Fitting a nanobody to a DUF721 domain-containing protein

This site, on a DUF721 domain-containing protein from Thermotogales, mixes greasy and charged side chains on a mostly helical surface. A binder has to cover the hydrophobic parts without stranding polar groups away from water or a partner. Every structure and binding outcome here comes from computer prediction, with nothing measured in the laboratory.

Target sequence: MLTLKNAIKELSRTNSFFQKVYFLSILSEKSQEIFGQIIAKHIKFIEYKEGTLSIECDDCIWASEIRKMSRQIKKRIYNIVQIKVDKIIVSC

Starting nanobody (VHH): QVQLVESGGGLVQAGGSLRLSCAASGFTFSSYVMAWYRQAPGKEREWVAAIISGSSETKYADSVKGRFTISRDNAKNTVYLQMNSLKPEDTAVYYCYVFVPRDYWGQGTQVTVSA

The predicted pose of the binder on its target:
């Protein structure tokens, strides 16, 4: 945990593969803070590439709620984990 | 400032009914999912029911399906939980919840179901 996570964090500064791995792990760790208690239980983070965050959701009703709040969610991600997200894609 | 205030809890015999209310203020009520959670002594807080914004679908935990009904009155900024066929296992503090975009909880209202 301490050594591996820190190594991935340092590599993520200069390597896009480790950036993806690091960002997805942080997003998963903070998902309840970002999405709230309900929606966080219905999502998986699939991919982060070039500012686009891809989310899989197990219920299209919750996916619709995420899409309605996408601007607020992008802002909250930046405030909580300092990851810039330009676009959120949600599949269900 | 977001506020959630629950009411309607009390003591009731098994098989009876109660209706909980949650008065909400400080946000655009109709635009957000509202939910009820409960916490029994010595247990983790658990989700009970949710009512979706917009086209107003409802979701329920398996343990309460068919017995509890969540509803909302957007004109009164109030969400309700109608609890029928109550069981001793339903004894808990019931909390109103909203995410705007941070968690807000009410103070809770005690429901006690005697055998």
């Amino acid at each position: 945990m301490l050594t591996l996570k820190n190594a991935i964090k340092e590599l993520s500064r200069t390597n896009s593969f480790f950036q993806k791995v690091y960002f997805l792990s942080i997003l998963s760790e903070k998902s309840q803070e970002i999405f709230g208690q309900i929606i966080a239980k219905h999502i998986k983070f699939i991919e982060y590439k070039e500012g686009t965050l891809s989310i899989e959701c197990d219920d299209c009703i919750w996916a619709s709620e995420i899409r309605k709040m996408s601007r607020q969610i992008k802002k909250r991600i930046y405030n909580i984990v300092q990851i810039k997200v330009d676009k959120i894609i949600v599949s269900c | 400032q977001v506020q959630l205030v629950e009411s309607g809890g009390g003591l009731v015999q098994a098989g009876g009914s109660l209706r909980l209310s949650c008065a909400a203020s400080g946000f655009t009520f109709s635009s957000y999912v509202m939910a009820w959670y409960r916490q029994a002594p010595g247990k983790e807080r658990e989700w009970v029911a949710a009512i979706i914004s917009g086209s107003s679908e409802t979701k329920y935990a398996d343990s309460v399906k068919g017995r509890f009904t969540i509803s909302r009155d957007n004109a009164k900024n109030t969400v309700y939980l109608q609890m029928n066929s109550l069981k001793p296992e339903d004894t808990a503090v019931y909390y109103c919840y909203v995410f705007v975009p941070r968690d807000y909880w009410g103070q809770g209202t005690q429901v006690t179901v005697s055998a």

Residues are numbered sequentially along each chain, not by an antibody scheme. Substitutions are always in the binder, and each variant is compared with the parent sequence, the best design up to that point.

Could G54K with D103E boost affinity for the target?

Prediction: No, the pair likely reduces binding. In the parent, CDR2's Gly54 has no steady contact, while CDR3's Asp103 hydrogen-bonds to and rests against target Gln37. The variant cannot be placed reliably. A longer acid might overshoot Gln37, or lysine might disturb CDR2, but the two effects cannot be separated.

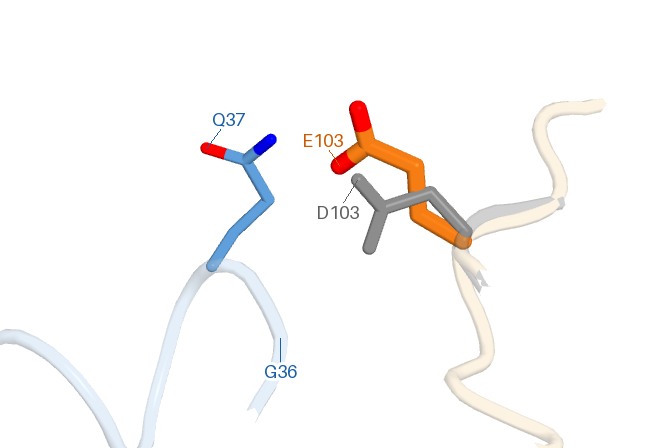
D103E, overlaid on the parent's pose, near target Gly36 and Gln37, with the old side chain gray, the new one orange and target residues blue. These views use one predicted model apiece and draw its polar contacts as dashes; a bond that most other predictions lack is treated as absent in the text.

How does binding shift, if at all, with K59E?

Prediction: It shifts downward. Lys59 in CDR2 forms a salt bridge with target Asp59. Glutamate would set one negative charge against another, which may be why no dependable binding mode emerges.

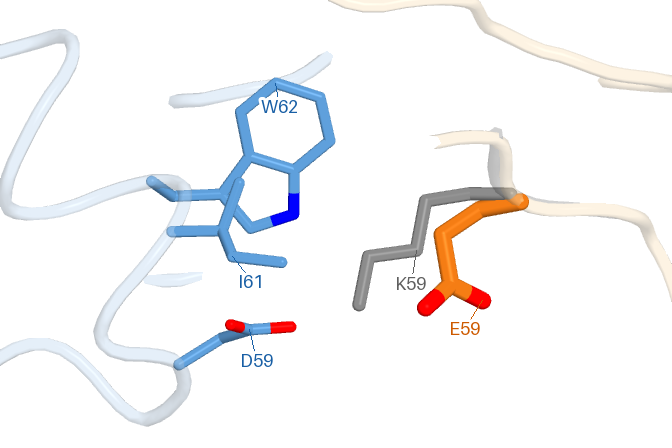
K59E, overlaid on the parent's pose, near target Asp59, Ile61 and Trp62.

Assume V33I and E57A are introduced. Is binding predicted to drop?

Prediction: No, it rises, and both substitutions enter the parent sequence. In CDR1, Val33 lies against target Trp62 and Glu65, whereas Ile33 meets Ile39 and Glu65. In CDR2, Ala57 only grazes target Ile61, which Glu57 leaned on. Binder Ala35 also gains contact with target Ile38, and binder Phe99 with Arg76. Extra hydrophobic reach and one less acid near an acidic surface are both plausible causes.

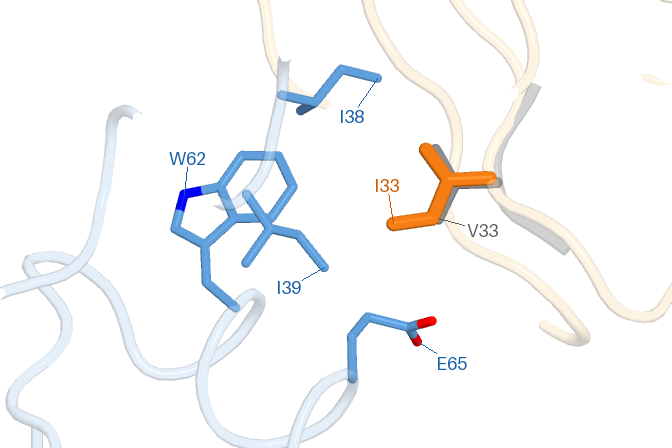
V33I with target Ile38, Ile39, Trp62 and Glu65.

Does A50L with D103N damage binding?

Prediction: It does, severely, leaving no credible bound arrangement. Ala50 in CDR2 just brushes target Ile38 and Trp62, and leucine may be too large there. Asparagine can still hydrogen-bond but lacks the charge that Asp103 presents to target Gln37. Either could be responsible.

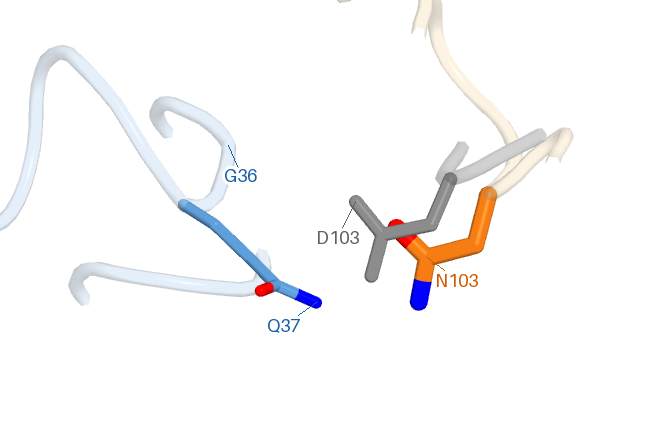
D103N, overlaid on the parent's pose, near target Gly36 and Gln37.

True or false: I33A with T58A changes binding very little.

Prediction: False; binding deteriorates sharply, and the binder's position becomes uncertain. Ile33 sits against target Ile39 and Glu65, while CDR2's Thr58 has no lasting contact. Lost hydrophobic bulk at 33 is the more obvious suspect, though this pair does not isolate it.

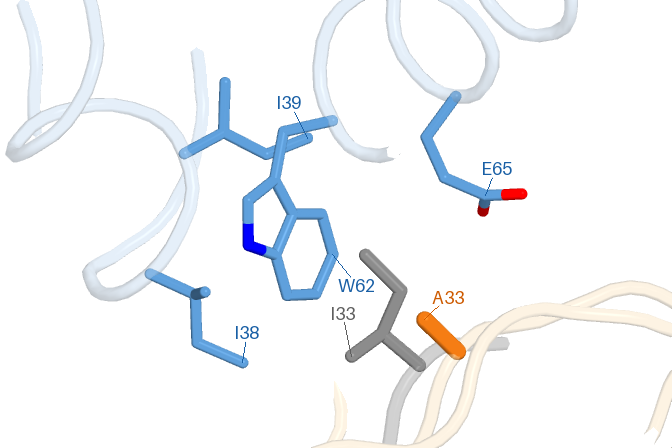
I33A with target Ile38, Ile39, Trp62 and Glu65.

Could A35G strengthen binding?

Prediction: Yes, it likely does, and Gly35 is carried forward. Removing this CDR1 methyl group leaves only a faint touch on target Ile38. Binder Ala50 now settles against Ile38 and Ala57 against target Ile61, although binder Phe99 loses Arg76. The gain may come from this reseating of neighbors more than from glycine itself.

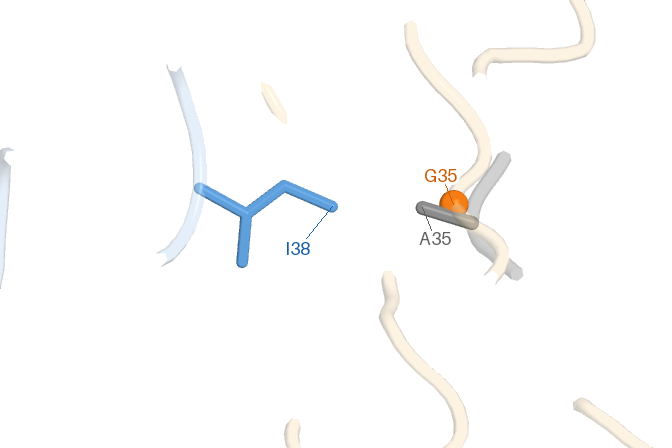
A35G with target Ile38.

Which way, if any, does binding move with F99Y?

Prediction: It moves downward. Phe99 in CDR3 covers target Ile34, Phe35 and Gly36. Tyrosine keeps the last two and hydrogen-bonds to the backbone of target Glu33, but the Ile34 contact goes, as does that of binder Pro101 with target Arg76. The new bond apparently does not repay the lost packing.

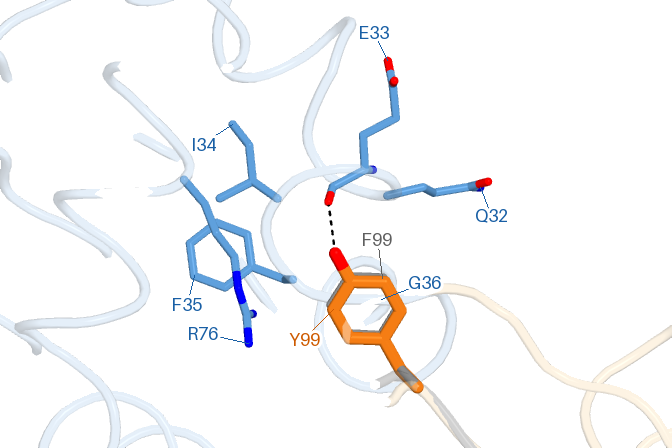
F99Y with target Gln32, Glu33, Ile34, Phe35, Gly36 and Arg76.

Suppose S53F is introduced. Is binding expected to drop?

Prediction: Yes, steeply. Ser53 in CDR2 hydrogen-bonds to target Glu65. Phenylalanine removes the hydroxyl and brings a large nonpolar ring toward a charged patch, which could explain why the model finds no convincing fit.

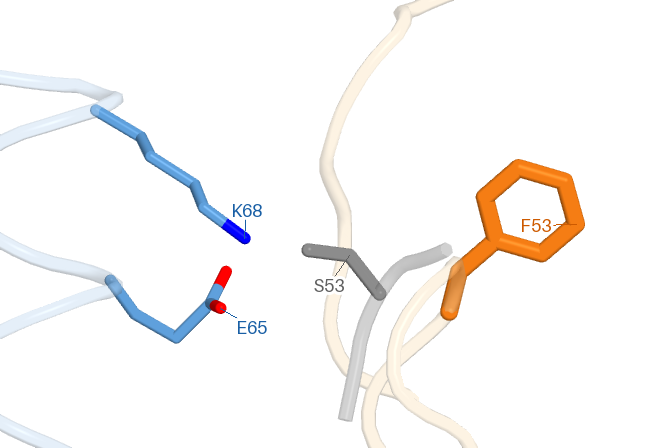
S53F with target Glu65 and Lys68.

Does I33P harm binding?

Prediction: It does; binding suffers badly, and the complex is no longer well defined. Proline probably cannot reproduce isoleucine's reach to target Ile39 and Glu65. It also removes a backbone NH and may distort CDR1.

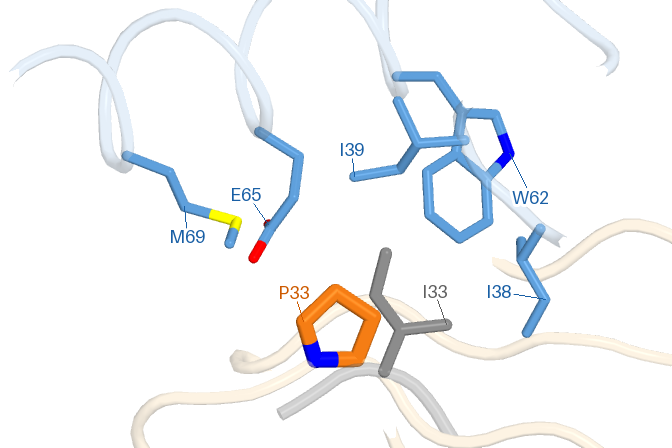
I33P with target Ile38, Ile39, Trp62, Glu65 and Met69.

True or false: I52H makes little difference to binding.

Prediction: False; binding deteriorates greatly. Ile52 in CDR2 nestles against target Ile61, Trp62 and Glu65. No trustworthy arrangement is found with histidine, whose rigid, polar ring may be a poor match for this largely hydrophobic spot.

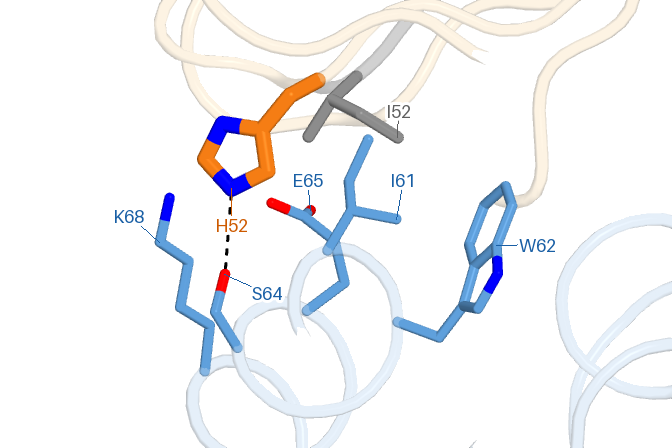
I52H with target Ile61, Trp62, Ser64, Glu65 and Lys68.

Could K59Y boost affinity?

Prediction: No, it likely cuts binding drastically. In this parent, Lys59 lies along target Ile61 and Trp62 while pairing with Asp59. Tyrosine offers a surface for packing but no positive charge, and the variant docks unreliably. As with glutamate, the missing salt bridge is a likely cause.

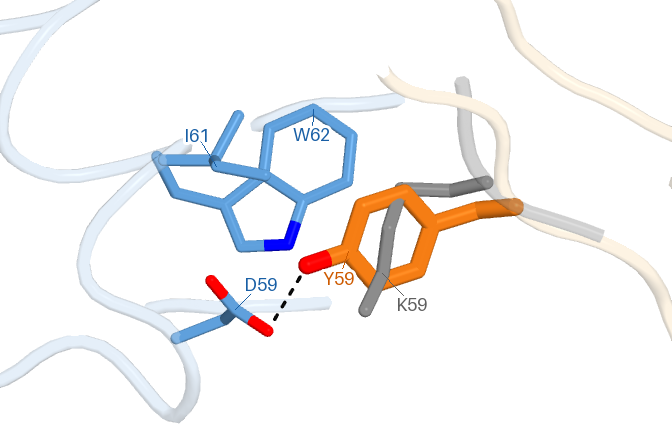
K59Y with target Asp59, Ile61 and Trp62.

How does binding respond to G35A with I52L?

Prediction: It shifts downward. Ala35 skims target Ile38 as glycine does, and Leu52 meets the same Ile61, Trp62 and Glu65 as isoleucine. The visible loss is the contact of binder Ala50 with Ile38. This suggests a subtly poorer fit, without showing which substitution causes it.

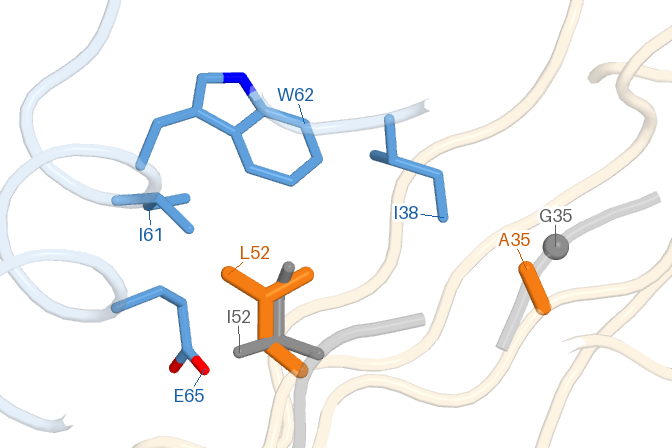
I52L and G35A with target Ile38, Ile61, Trp62 and Glu65.

Assume I52A is introduced. Is binding predicted to fall?

Prediction: No, it rises, and Ala52 joins the parent sequence. Alanine gives up target Trp62 and only grazes Ile61 and Glu65. However, binder Ile33 and Ala50 now both press against Trp62, and binder Ser53 adds a backbone hydrogen bond to Glu65. A small residue seems to let its neighbors close in, which histidine and leucine may be too bulky to allow.

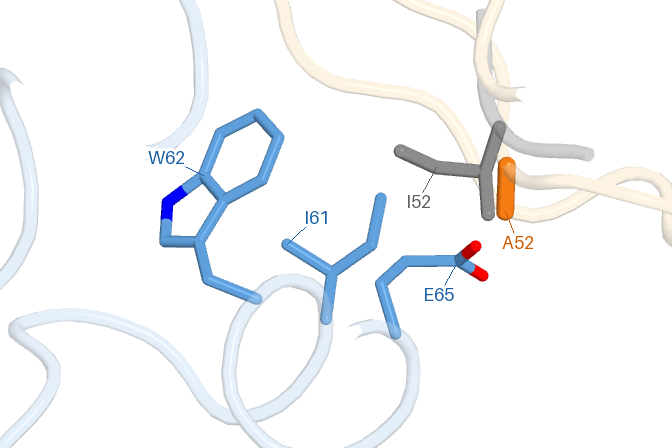
I52A with target Ile61, Trp62 and Glu65.

Does K59Y damage binding in this Ala52 parent?

Prediction: It does, heavily, again with no reliable placement. Lys59 still bridges to target Asp59 and lies against Ile61 and Trp62. Trimming nearby position 52 evidently does not make tyrosine an acceptable replacement.

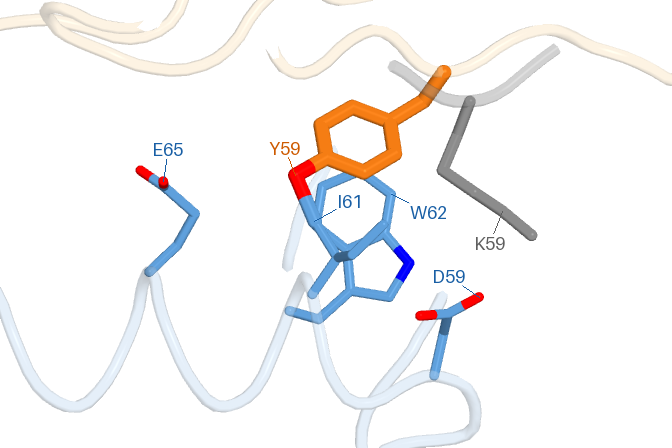
K59Y with target Asp59, Ile61, Trp62 and Glu65.

True or false: I33K leaves binding almost unchanged.

Prediction: False; binding falls steeply, and the model cannot settle on a bound position. Ile33 now touches target Ile39, Trp62 and Glu65. Lysine could in principle pair with that glutamate, but burying a charge beside the two hydrophobic residues probably costs more.

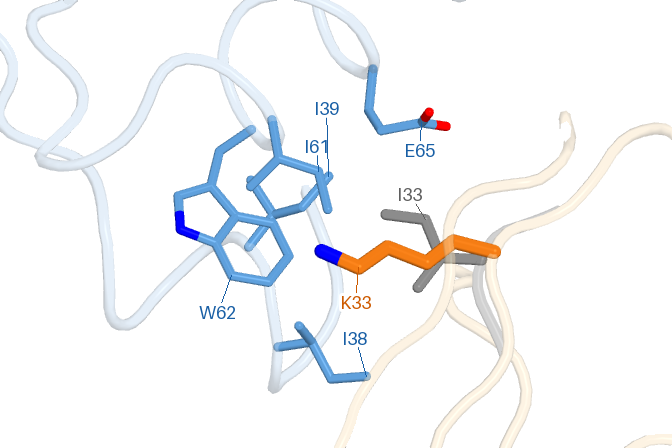
I33K, overlaid on the parent's pose, near target Ile38, Ile39, Ile61, Trp62 and Glu65.

Could G35A alone boost binding?

Prediction: No, binding likely stays about level, and the parent keeps glycine. Alanine restores firmer contact with target Ile38, to no clear benefit. Glycine's earlier advantage therefore seems to depend on its surroundings, which now include Ala52.

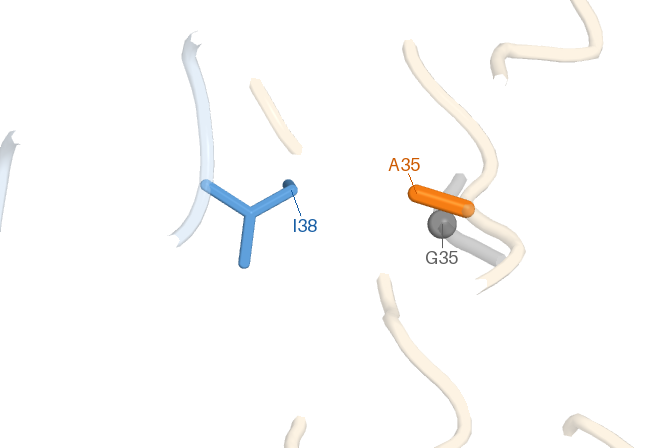
G35A with target Ile38.

How does binding shift, if at all, with S56G?

Prediction: It hardly shifts, so Ser56 stays. Neither residue at this CDR2 position engages the target steadily. Binder Ile33 gains contact with target Ile38, and binder Ala52 with Glu65, but these adjustments bring no clear gain.

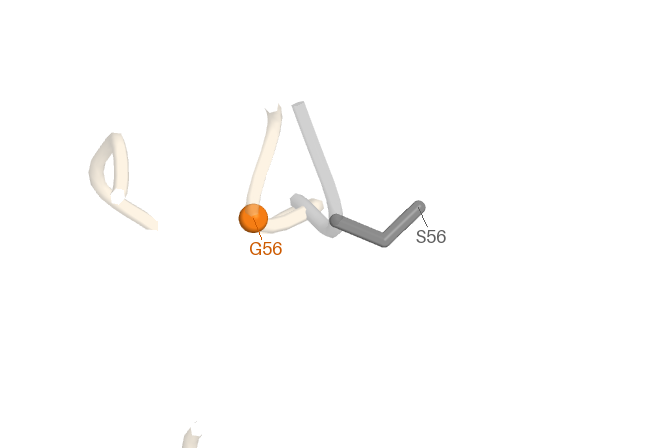
S56G, with no target residue close enough to be drawn.

Suppose P101D is introduced. Is binding expected to drop?

Prediction: No, it rises, and Asp101 is kept. Pro101 in CDR3 rests against target Arg76. Aspartate makes no steady contact, so a salt bridge is not the explanation. Instead, neighboring binder Val100 gains a backbone hydrogen bond to Arg76, perhaps because the loop is freer without proline.

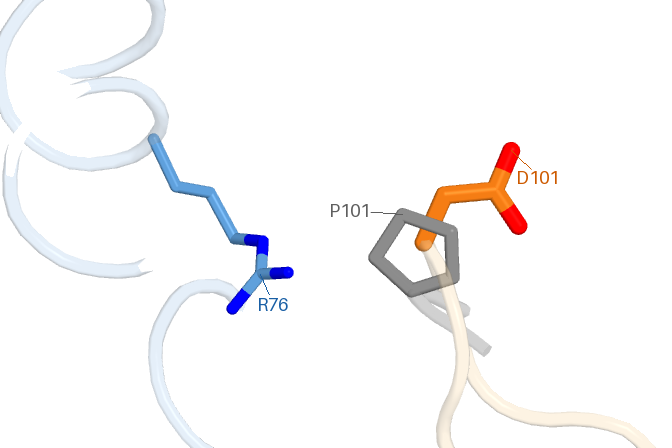
P101D with target Arg76.

The best design overall carries V33I, A35G, I52A, E57A and P101D. It is predicted to bind far better than the starting nanobody, and its interface is modelled with confidence.

Final sequence: QVQLVESGGGLVQAGGSLRLSCAASGFTFSSYIMGWYRQAPGKEREWVAAIASGSSATKYADSVKGRFTISRDNAKNTVYLQMNSLKPEDTAVYYCYVFVDRDYWGQGTQVTVSA

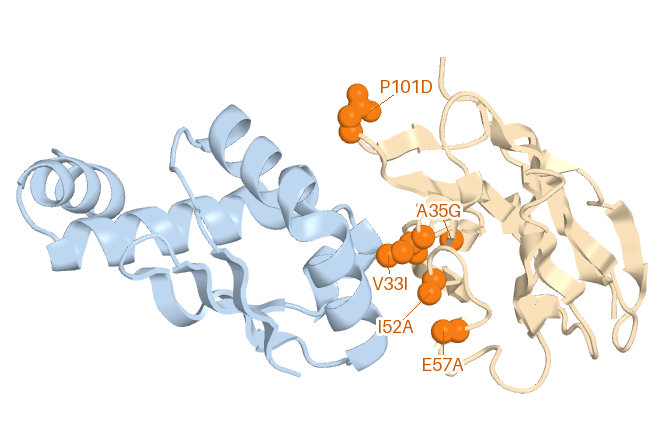
The final complex, with the target pale blue, the binder pale orange and side chains that differ from the start as orange spheres.

What does this target want from a binder? The predictions favor a branched hydrophobic residue at binder position 33, with isoleucine meeting target Ile39, Trp62 and Glu65. Around it they favor small side chains: alanine at 52, glycine or alanine at 35 and, on the evidence of paired substitutions only, alanine at 50 and 57. Two polar anchors complete this face, with binder Lys59 pairing with target Asp59 and binder Ser53 hydrogen-bonding to target Glu65 and Lys68.

In CDR3, the predictions favor phenylalanine at 99, covering target Glu33 through Gly36 and Arg76, and aspartate over proline at 101, with the Val100 backbone bonding to Arg76. Binder Tyr97, Asp103 and Trp105 gather around target Gln37, while binder Tyr32 meets target Met69 and binder Tyr37 meets target Ile38. None of these five was tested alone.

The predictions argue against proline or lysine at 33, histidine at 52, a bulky ring at 53, tyrosine at 99 and losing the positive charge at 59. Above all, they favor judging a substitution by how the whole interface settles, since a residue that gives up its own contacts can leave its neighbors better placed.